# Reshaping a Nanobody Against a Stress-Response A/B Barrel Protein

Target, the stress-response A/B barrel domain-containing protein from Acidobacteriota (possibly one domain of it): MIVHVVLFRPRPDVSDAEREGLLESMRVAAREVPSVRGFRIGAHLDPPPTYVLGGFPSFPWIALLEFDDTAGLQAYLTHPLHRDLGTRFNATAEAALIYDYEIAEAMK

Starting design, a nanobody of 120 residues, numbered sequentially from its first residue: QVQLQESGGGLVQAGGSLRLSCAASGSTVTLNNGGWYRQAPGKEREFVAGIFGGGDTLYADSVKGRFTISRDNDTVYLQMNSLKPEDTAVYYCAALRFVYGGGYRMLRYWGQGTQVTVSS

Every structure and every binding outcome below is computed from models, not measured, so read each effect as a prediction.

## Step 1: Leu96 to Ser and Arg108 to Tyr

The working design is, for now, the starting design. Both substitutions fall in CDR3, the nanobody's third variable loop, and together they are predicted to weaken binding by a large margin. In the working design, the binder's Leu96 rests against the target's Asn90. Arg108 lies along the target's Arg11 and Glu94, its side chain hydrogen-bonds to the backbone of Asn90 and Ala93, and its own backbone pairs with that of Glu94. The variant gives no reliable pose, so its new contacts cannot be read. One likely cost is charge: Tyr lacks the positive charge that Arg places near Glu94. The pair does not show which substitution matters more. The working design keeps Leu96 and Arg108.

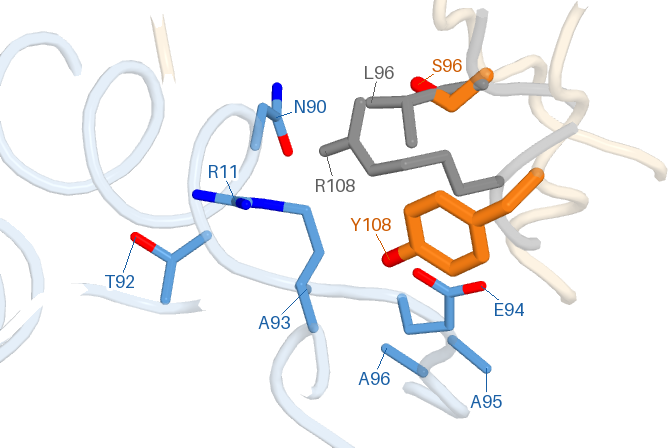
Close-up of Leu96 to Ser and Arg108 to Tyr, laid onto the earlier design's pose, with the old side chains in gray, the new ones in orange and target residues including Arg11, Asn90 and Glu94 in blue. These views use one predicted model apiece and draw its polar contacts as dashes; the text goes by what most predictions agree on, which may be fewer bonds.

## Step 2: Asp56 to Ser and Gly103 to Ser

This double variant is predicted to bind far worse than the working design. Asp56 sits in CDR2, the second variable loop, where it forms a salt bridge with Arg83 on a target helix. Gly103, in CDR3, only grazes the target's Ile98 and Tyr99. The model cannot place the variant with confidence, but Ser carries no charge and so cannot replace the salt bridge, which probably contributes to the loss. The effect of Ser103 remains unseparated. Asp56 and Gly103 both stay.

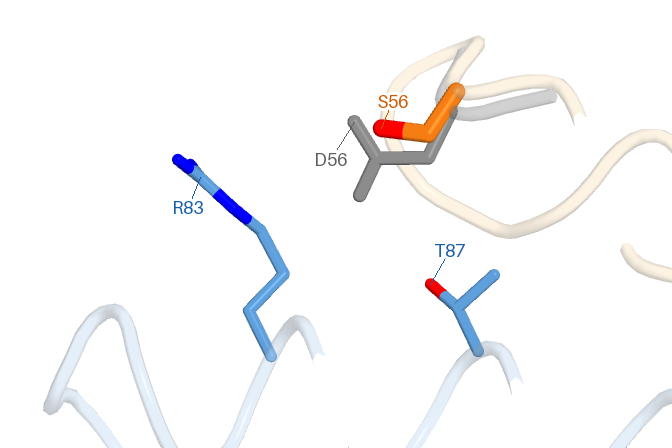
Close-up of Asp56 to Ser, laid onto the earlier design's pose, with the target's Arg83 and Thr87.

## Step 3: Tyr104 to Met and Arg108 to Phe

Making these two CDR3 substitutions is predicted to destabilize the complex severely. Tyr104 lies against Ile98 on a target strand and pairs with it backbone to backbone. Arg108 has the role described in step 1. No trustworthy arrangement emerges for the variant, so the fate of each contact is unknown. A plausible reason for the drop is that Phe has no polar group with which to replace the side-chain hydrogen bonds of Arg108 to the target's backbone. Met104 may also contribute; this step cannot tell. Neither substitution is carried forward.

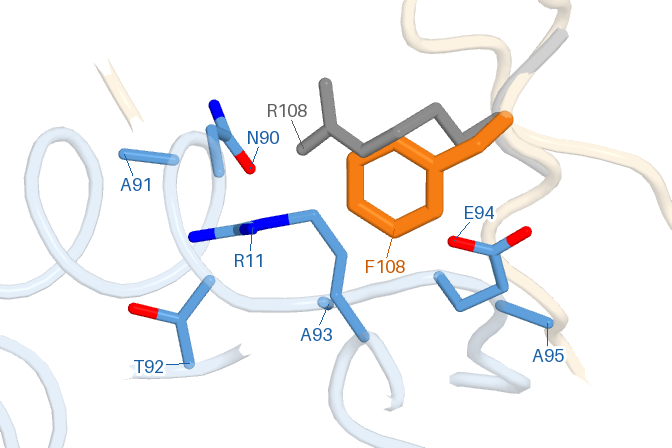
Close-up of Arg108 to Phe, laid onto the earlier design's pose, with target residues including Arg11, Asn90, Ala93 and Glu94.

## Step 4: Phe52 to Tyr

This single CDR2 substitution is predicted to bind better than the working design. Phe52 rests on the target's Thr87, Asn90 and Ala91, and Tyr52 touches the same three residues. The listed contacts therefore do not explain the gain. Tyr keeps the aromatic ring and adds a polar hydroxyl, which may suit a surface that includes the polar Thr87 and Asn90, though the model shows no new hydrogen bond. Tyr52 joins the working design.

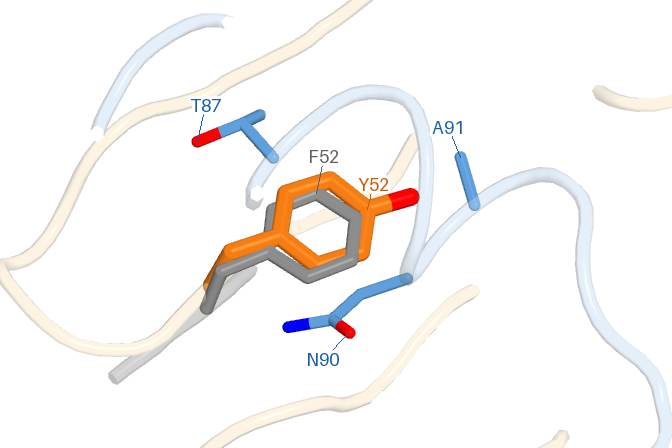
Close-up of Phe52 to Tyr, with the target's Thr87, Asn90 and Ala91.

## Step 5: Asp56 to Gly and Gly102 to Val

With both substitutions in place, the nanobody is predicted to bind far worse. Asp56 still holds its salt bridge with the target's Arg83 in the working design, while Gly102, in CDR3, comes only marginally close to Tyr99. The variant's pose is too uncertain to interpret. Gly has no side chain at all to offer Arg83, so the lost charge pairing is a reasonable suspect, but Val102 was changed at the same time and could share the blame. The working design retains Asp56 and Gly102.

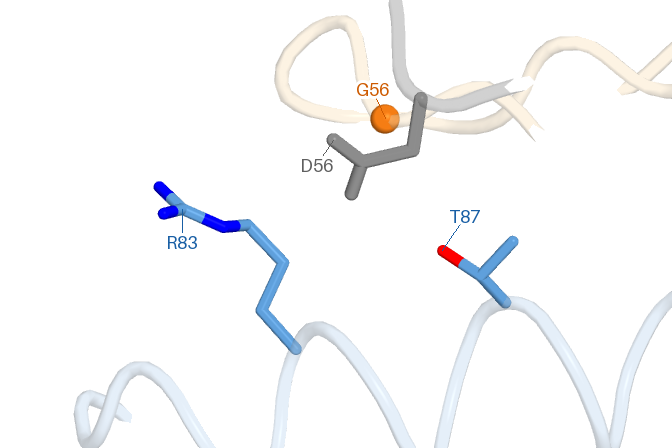
Close-up of Asp56 to Gly, with the target's Arg83 and Thr87.

## Step 6: Tyr104 to Trp

Here the predicted binding is about the same as before. Trp104 keeps what Tyr104 has: contact with the target's Ile98 and a backbone-to-backbone hydrogen bond with it. Elsewhere, the binder's framework residue Phe47 now also meets Ala91, yet this brings no clear predicted gain. Both side chains are large and aromatic, which may be why the exchange is neutral. The substitution is not adopted, and Tyr104 remains.

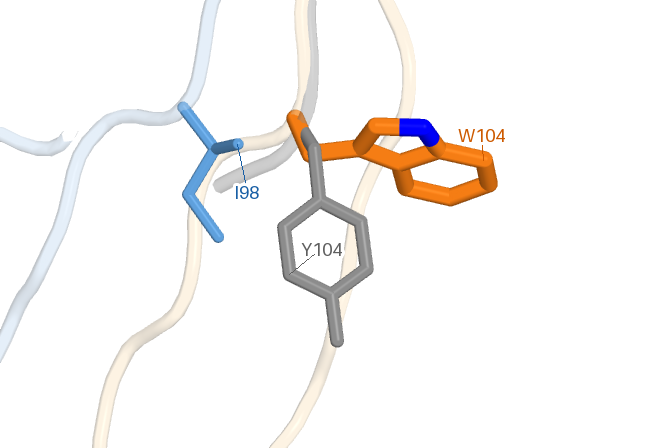
Close-up of Tyr104 to Trp, with the target's Ile98.

## Step 7: Leu107 to Phe and Arg108 to Ile

These neighboring CDR3 substitutions are predicted to weaken binding greatly. Leu107 sits against Ala95 on a target strand, and Arg108 reaches Arg11, Glu94 and the backbone of Asn90 and Ala93. The modeled complex is not dependable enough to show what replaces those contacts. Ile is uncharged and nonpolar, so it cannot reproduce the side-chain hydrogen bonds of Arg108, a likely part of the cost. Whether the larger Phe107 also hurts is left open. Leu107 and Arg108 are kept.

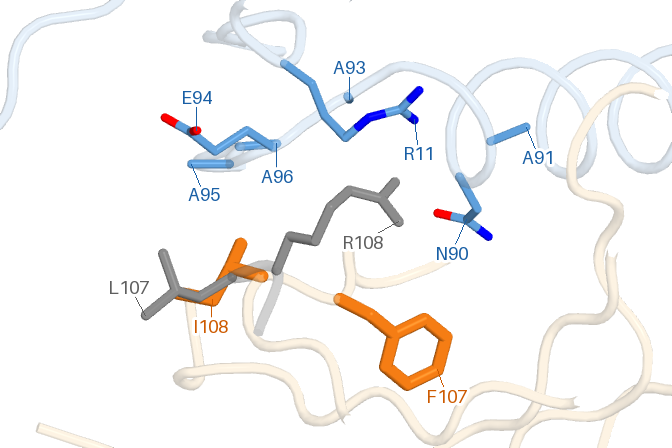
Close-up of Leu107 to Phe and Arg108 to Ile, with target residues including Arg11, Asn90, Glu94 and Ala95.

## Step 8: Tyr52 to Leu

On its own, this CDR2 substitution is predicted to destabilize the complex strongly. Tyr52 covers the target's Thr87, Asn90 and Ala91, whereas the Leu variant yields no pose that can be relied on. Leu is hydrophobic but not aromatic, so the result suggests that greasy character alone is not enough here and that the ring matters. Because nothing else changed, the predicted loss belongs to this substitution. Tyr52 stays in the working design.

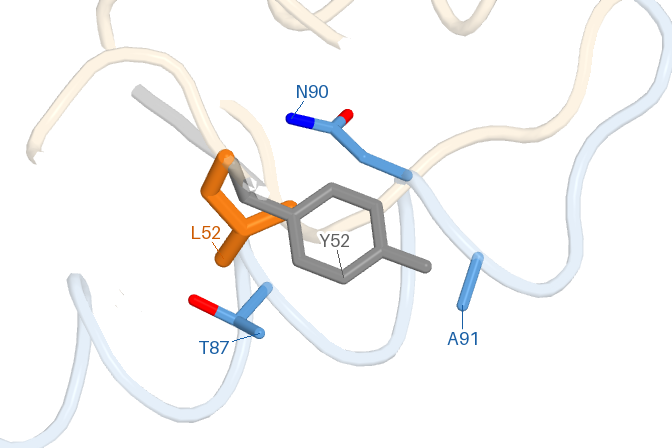
Close-up of Tyr52 to Leu, laid onto the earlier design's pose, with the target's Thr87, Asn90 and Ala91.

## Step 9: Asn33 to Gln and Gly102 to Trp

The two substitutions together are predicted to bind far worse. Asn33, in CDR1, the first variable loop, hydrogen-bonds to Asn90 on the target's helix, and Gly102 has only slight contact with Tyr99. No confident arrangement is available for the variant. Gln carries the same amide group as Asn on a longer side chain, so the added length may disturb the hydrogen bond; the very bulky Trp102 is an equally possible cause. Asn33 and Gly102 remain.

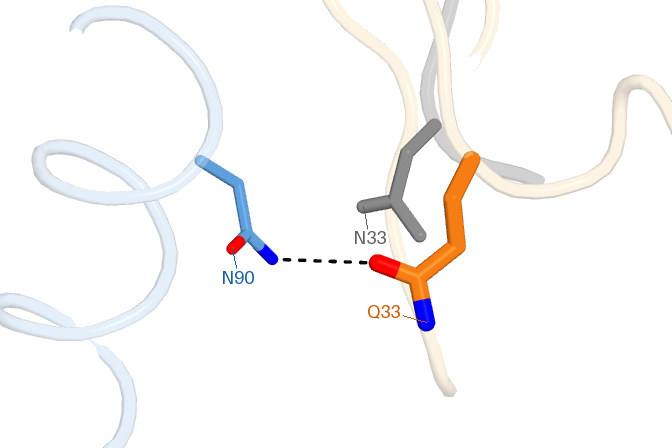
Close-up of Asn33 to Gln, with the target's Asn90.

## Step 10: Asn33 to Asp and Tyr104 to Ile

This combination is predicted to strengthen binding. Asp33 keeps the hydrogen bond to the target's Asn90 and now also rests against it. Ile104 preserves both the backbone pairing and the side-chain contact with Ile98. One contact disappears: the binder's Met106 no longer touches Ala93. A nonpolar Ile facing the target's nonpolar Ile98 is a sensible match, but the gain cannot be assigned to either substitution. Asp33 and Ile104 both enter the working design.

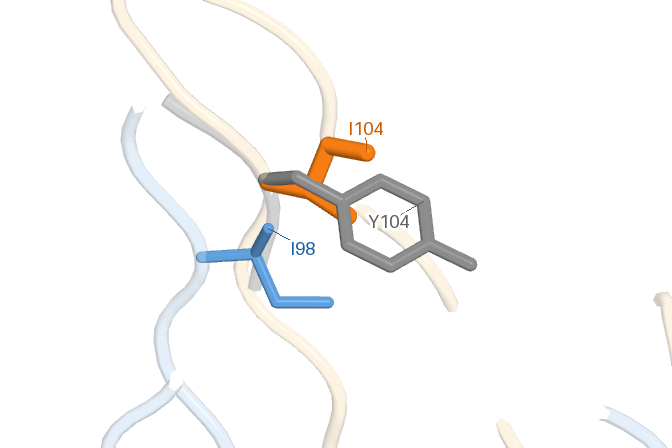
Close-up of Tyr104 to Ile, with the target's Ile98.

## Step 11: Tyr52 to Ser and Arg108 to Lys

The result is a predicted binding far weaker than that of the working design. This time the model shows contacts. Ser52 just reaches Thr87 and loses Asn90 and Ala91. Lys108 keeps its side-chain hydrogen bonds to the backbone of Asn90 and Ala93 and still touches Glu94, but it loses the packing against Arg11 and the backbone pairing with Glu94. Met106 gains Ala93 and Ala95, evidently without making up the difference. Ser is too small to cover the surface that Tyr covers, a probable contributor, although the share due to Lys108 is unresolved. Tyr52 and Arg108 are retained.

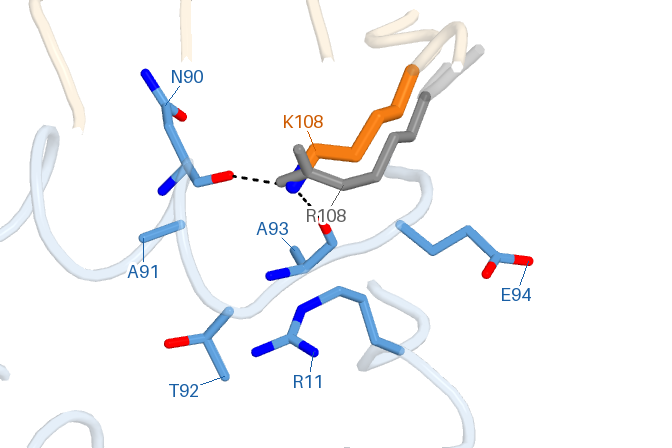
Close-up of Arg108 to Lys, with target residues including Arg11, Asn90, Ala93 and Glu94.

## Step 12: Gly54 to Glu and Leu107 to Lys

Introducing these two charged residues is predicted to stabilize the complex. In CDR2, Gly54 uses its backbone to hydrogen-bond to the target's Arg83; Glu54 loses that bond and is only loosely near Arg83. In CDR3, Lys107 has the same slight contact with Glu94 and Ala95 that Leu107 has in the working design. Met106 regains Ala93. Each new charge lies near an opposite one on the target, so general electrostatic attraction may help, though no new salt bridge appears and the two effects are not separated. Glu54 and Lys107 are carried forward.

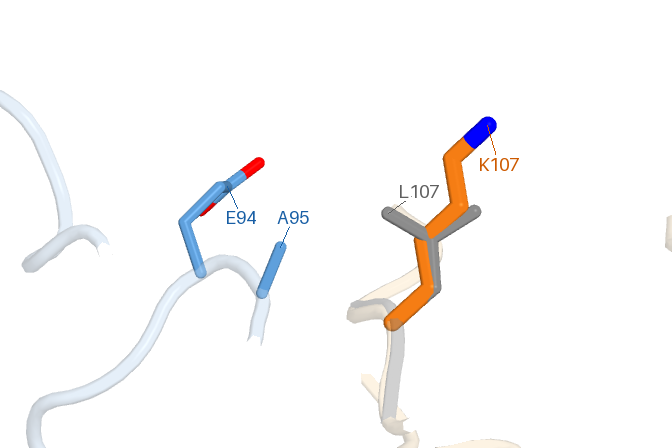
Close-up of Leu107 to Lys, with the target's Glu94 and Ala95.

## Step 13: Glu54 to Asp and Arg108 to Lys

Though both substitutions conserve charge, the pair is predicted to bind far worse. Glu54 sits loosely near the target's Arg83, and Arg108 retains its contacts with Arg11, Asn90, Ala93 and Glu94. The variant has no dependable pose. Asp is shorter than Glu, and Lys lacks the broad charged group of Arg, so the right charge by itself seems insufficient for at least one of these positions. Which one is not shown. The working design keeps Glu54 and Arg108.

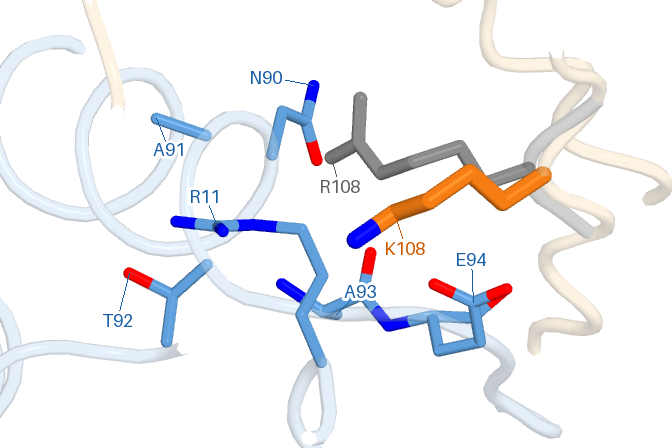
Close-up of Arg108 to Lys, laid onto the earlier design's pose, with target residues including Arg11, Asn90, Ala93 and Glu94.

## Step 14: Tyr52 to Ile and Leu96 to Tyr

Together, these substitutions are predicted to weaken binding severely. Tyr52 lies over the target's Thr87, Asn90 and Ala91, and Leu96 also meets Asn90, so both changes affect neighboring ground. The model offers no firm picture of the new interface. Ile52, like Leu52 before it, is nonpolar but has no aromatic ring, which probably accounts for some of the loss. The larger, more polar Tyr96 may add to it. Tyr52 and Leu96 stay.

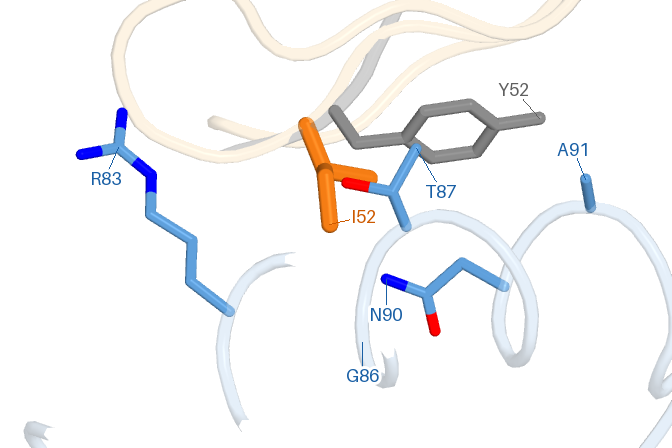
Close-up of Tyr52 to Ile, with target residues including Arg83, Thr87, Asn90 and Ala91.

## Step 15: Leu58 to Phe

This lone substitution near the end of CDR2 is predicted to bind far worse. Leu58 contacts the target's Thr87 and Arg88; Phe58 keeps Thr87 but loses Arg88. Farther away, the salt bridge between the binder's framework residue Arg45 and the target's Asp13 also disappears. The bulkier Phe may fit poorly and shift the binder, which would link the two losses, but the contacts alone do not prove it. Leu58 is kept.

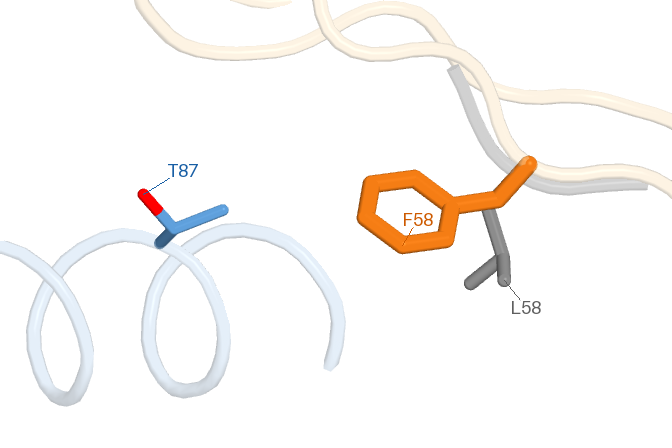
Close-up of Leu58 to Phe, with the old binder laid onto the new pose and the target's Thr87.

## Step 16: Asp56 to Tyr

Replacing Asp56 alone is predicted to destabilize the complex by a large margin. The salt bridge with the target's Arg83 is gone, and Tyr56 makes only faint contact with Thr87 and Arg88. The salt bridge between the binder's Arg45 and the target's Asp13 is lost as well. Tyr has no negative charge to pair with Arg83, the simplest explanation for much of the drop. Asp56 therefore remains.

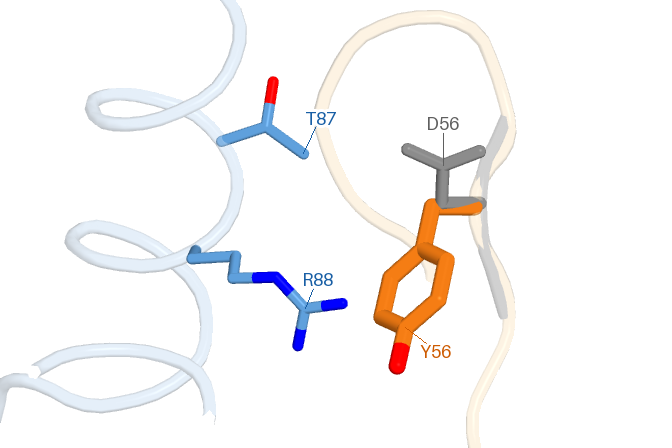
Close-up of Asp56 to Tyr, with the old binder laid onto the new pose and the target's Thr87 and Arg88.

## The final design

The overall best is the working design from step 12, which carries Asp33, Tyr52, Glu54, Ile104 and Lys107. It is predicted to bind far better than the starting design.

Final design: QVQLQESGGGLVQAGGSLRLSCAASGSTVTLNDGGWYRQAPGKEREFVAGIYGEGDTLYADSVKGRFTISRDNDTVYLQMNSLKPEDTAVYYCAALRFVYGGGIRMKRYWGQGTQVTVSS

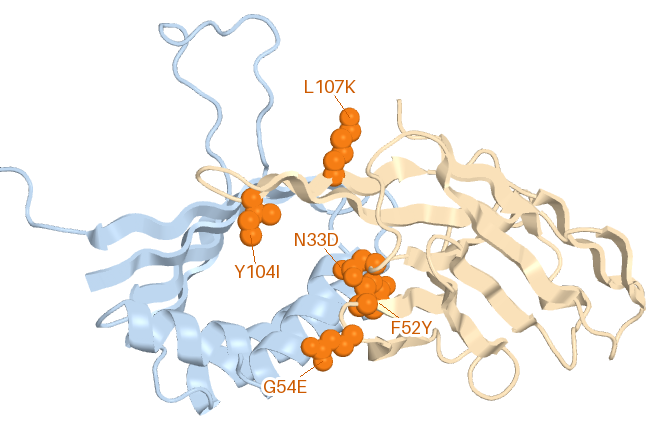
The whole final complex, with the target in pale blue, the binder in pale orange and the side chains that differ from the start as orange spheres.

## What this target wants from a binder

The predictions favor a binder that meets the target's helix with an aromatic residue at position 52 and a negative charge at position 56. At 52, Tyr is preferred to Phe, and Leu alone is far worse; Ser and Ile also fail, though each was tested with a second substitution. At 56, Asp pairs with the target's Arg83. Tyr alone is far worse there, and Ser and Gly fit the same pattern within pairs. Position 58 favors Leu over the larger Phe.

Along the target's strand, Arg108 looks valuable for its contacts with Arg11, Asn90, Ala93 and Glu94. Tyr, Phe, Ile and Lys all accompany large predicted losses, but always beside another substitution, so the case is strong without being isolated. Position 104 is more tolerant: Trp matches Tyr, and Ile appears in a favorable pair, while Met appears in an unfavorable one. Leu96 is best left alone on present evidence, since Ser and Tyr both occur in failing pairs.

A short polar or acidic residue suits position 33, next to the target's Asn90. Glu54 and Lys107 are favored as a pair, with their separate worth unknown. What to avoid most clearly is removing the charge at 56, the aromatic ring at 52 or the compact Leu at 58. Side chains added at the glycines 102 and 103 also deserve caution, although no step tests them alone.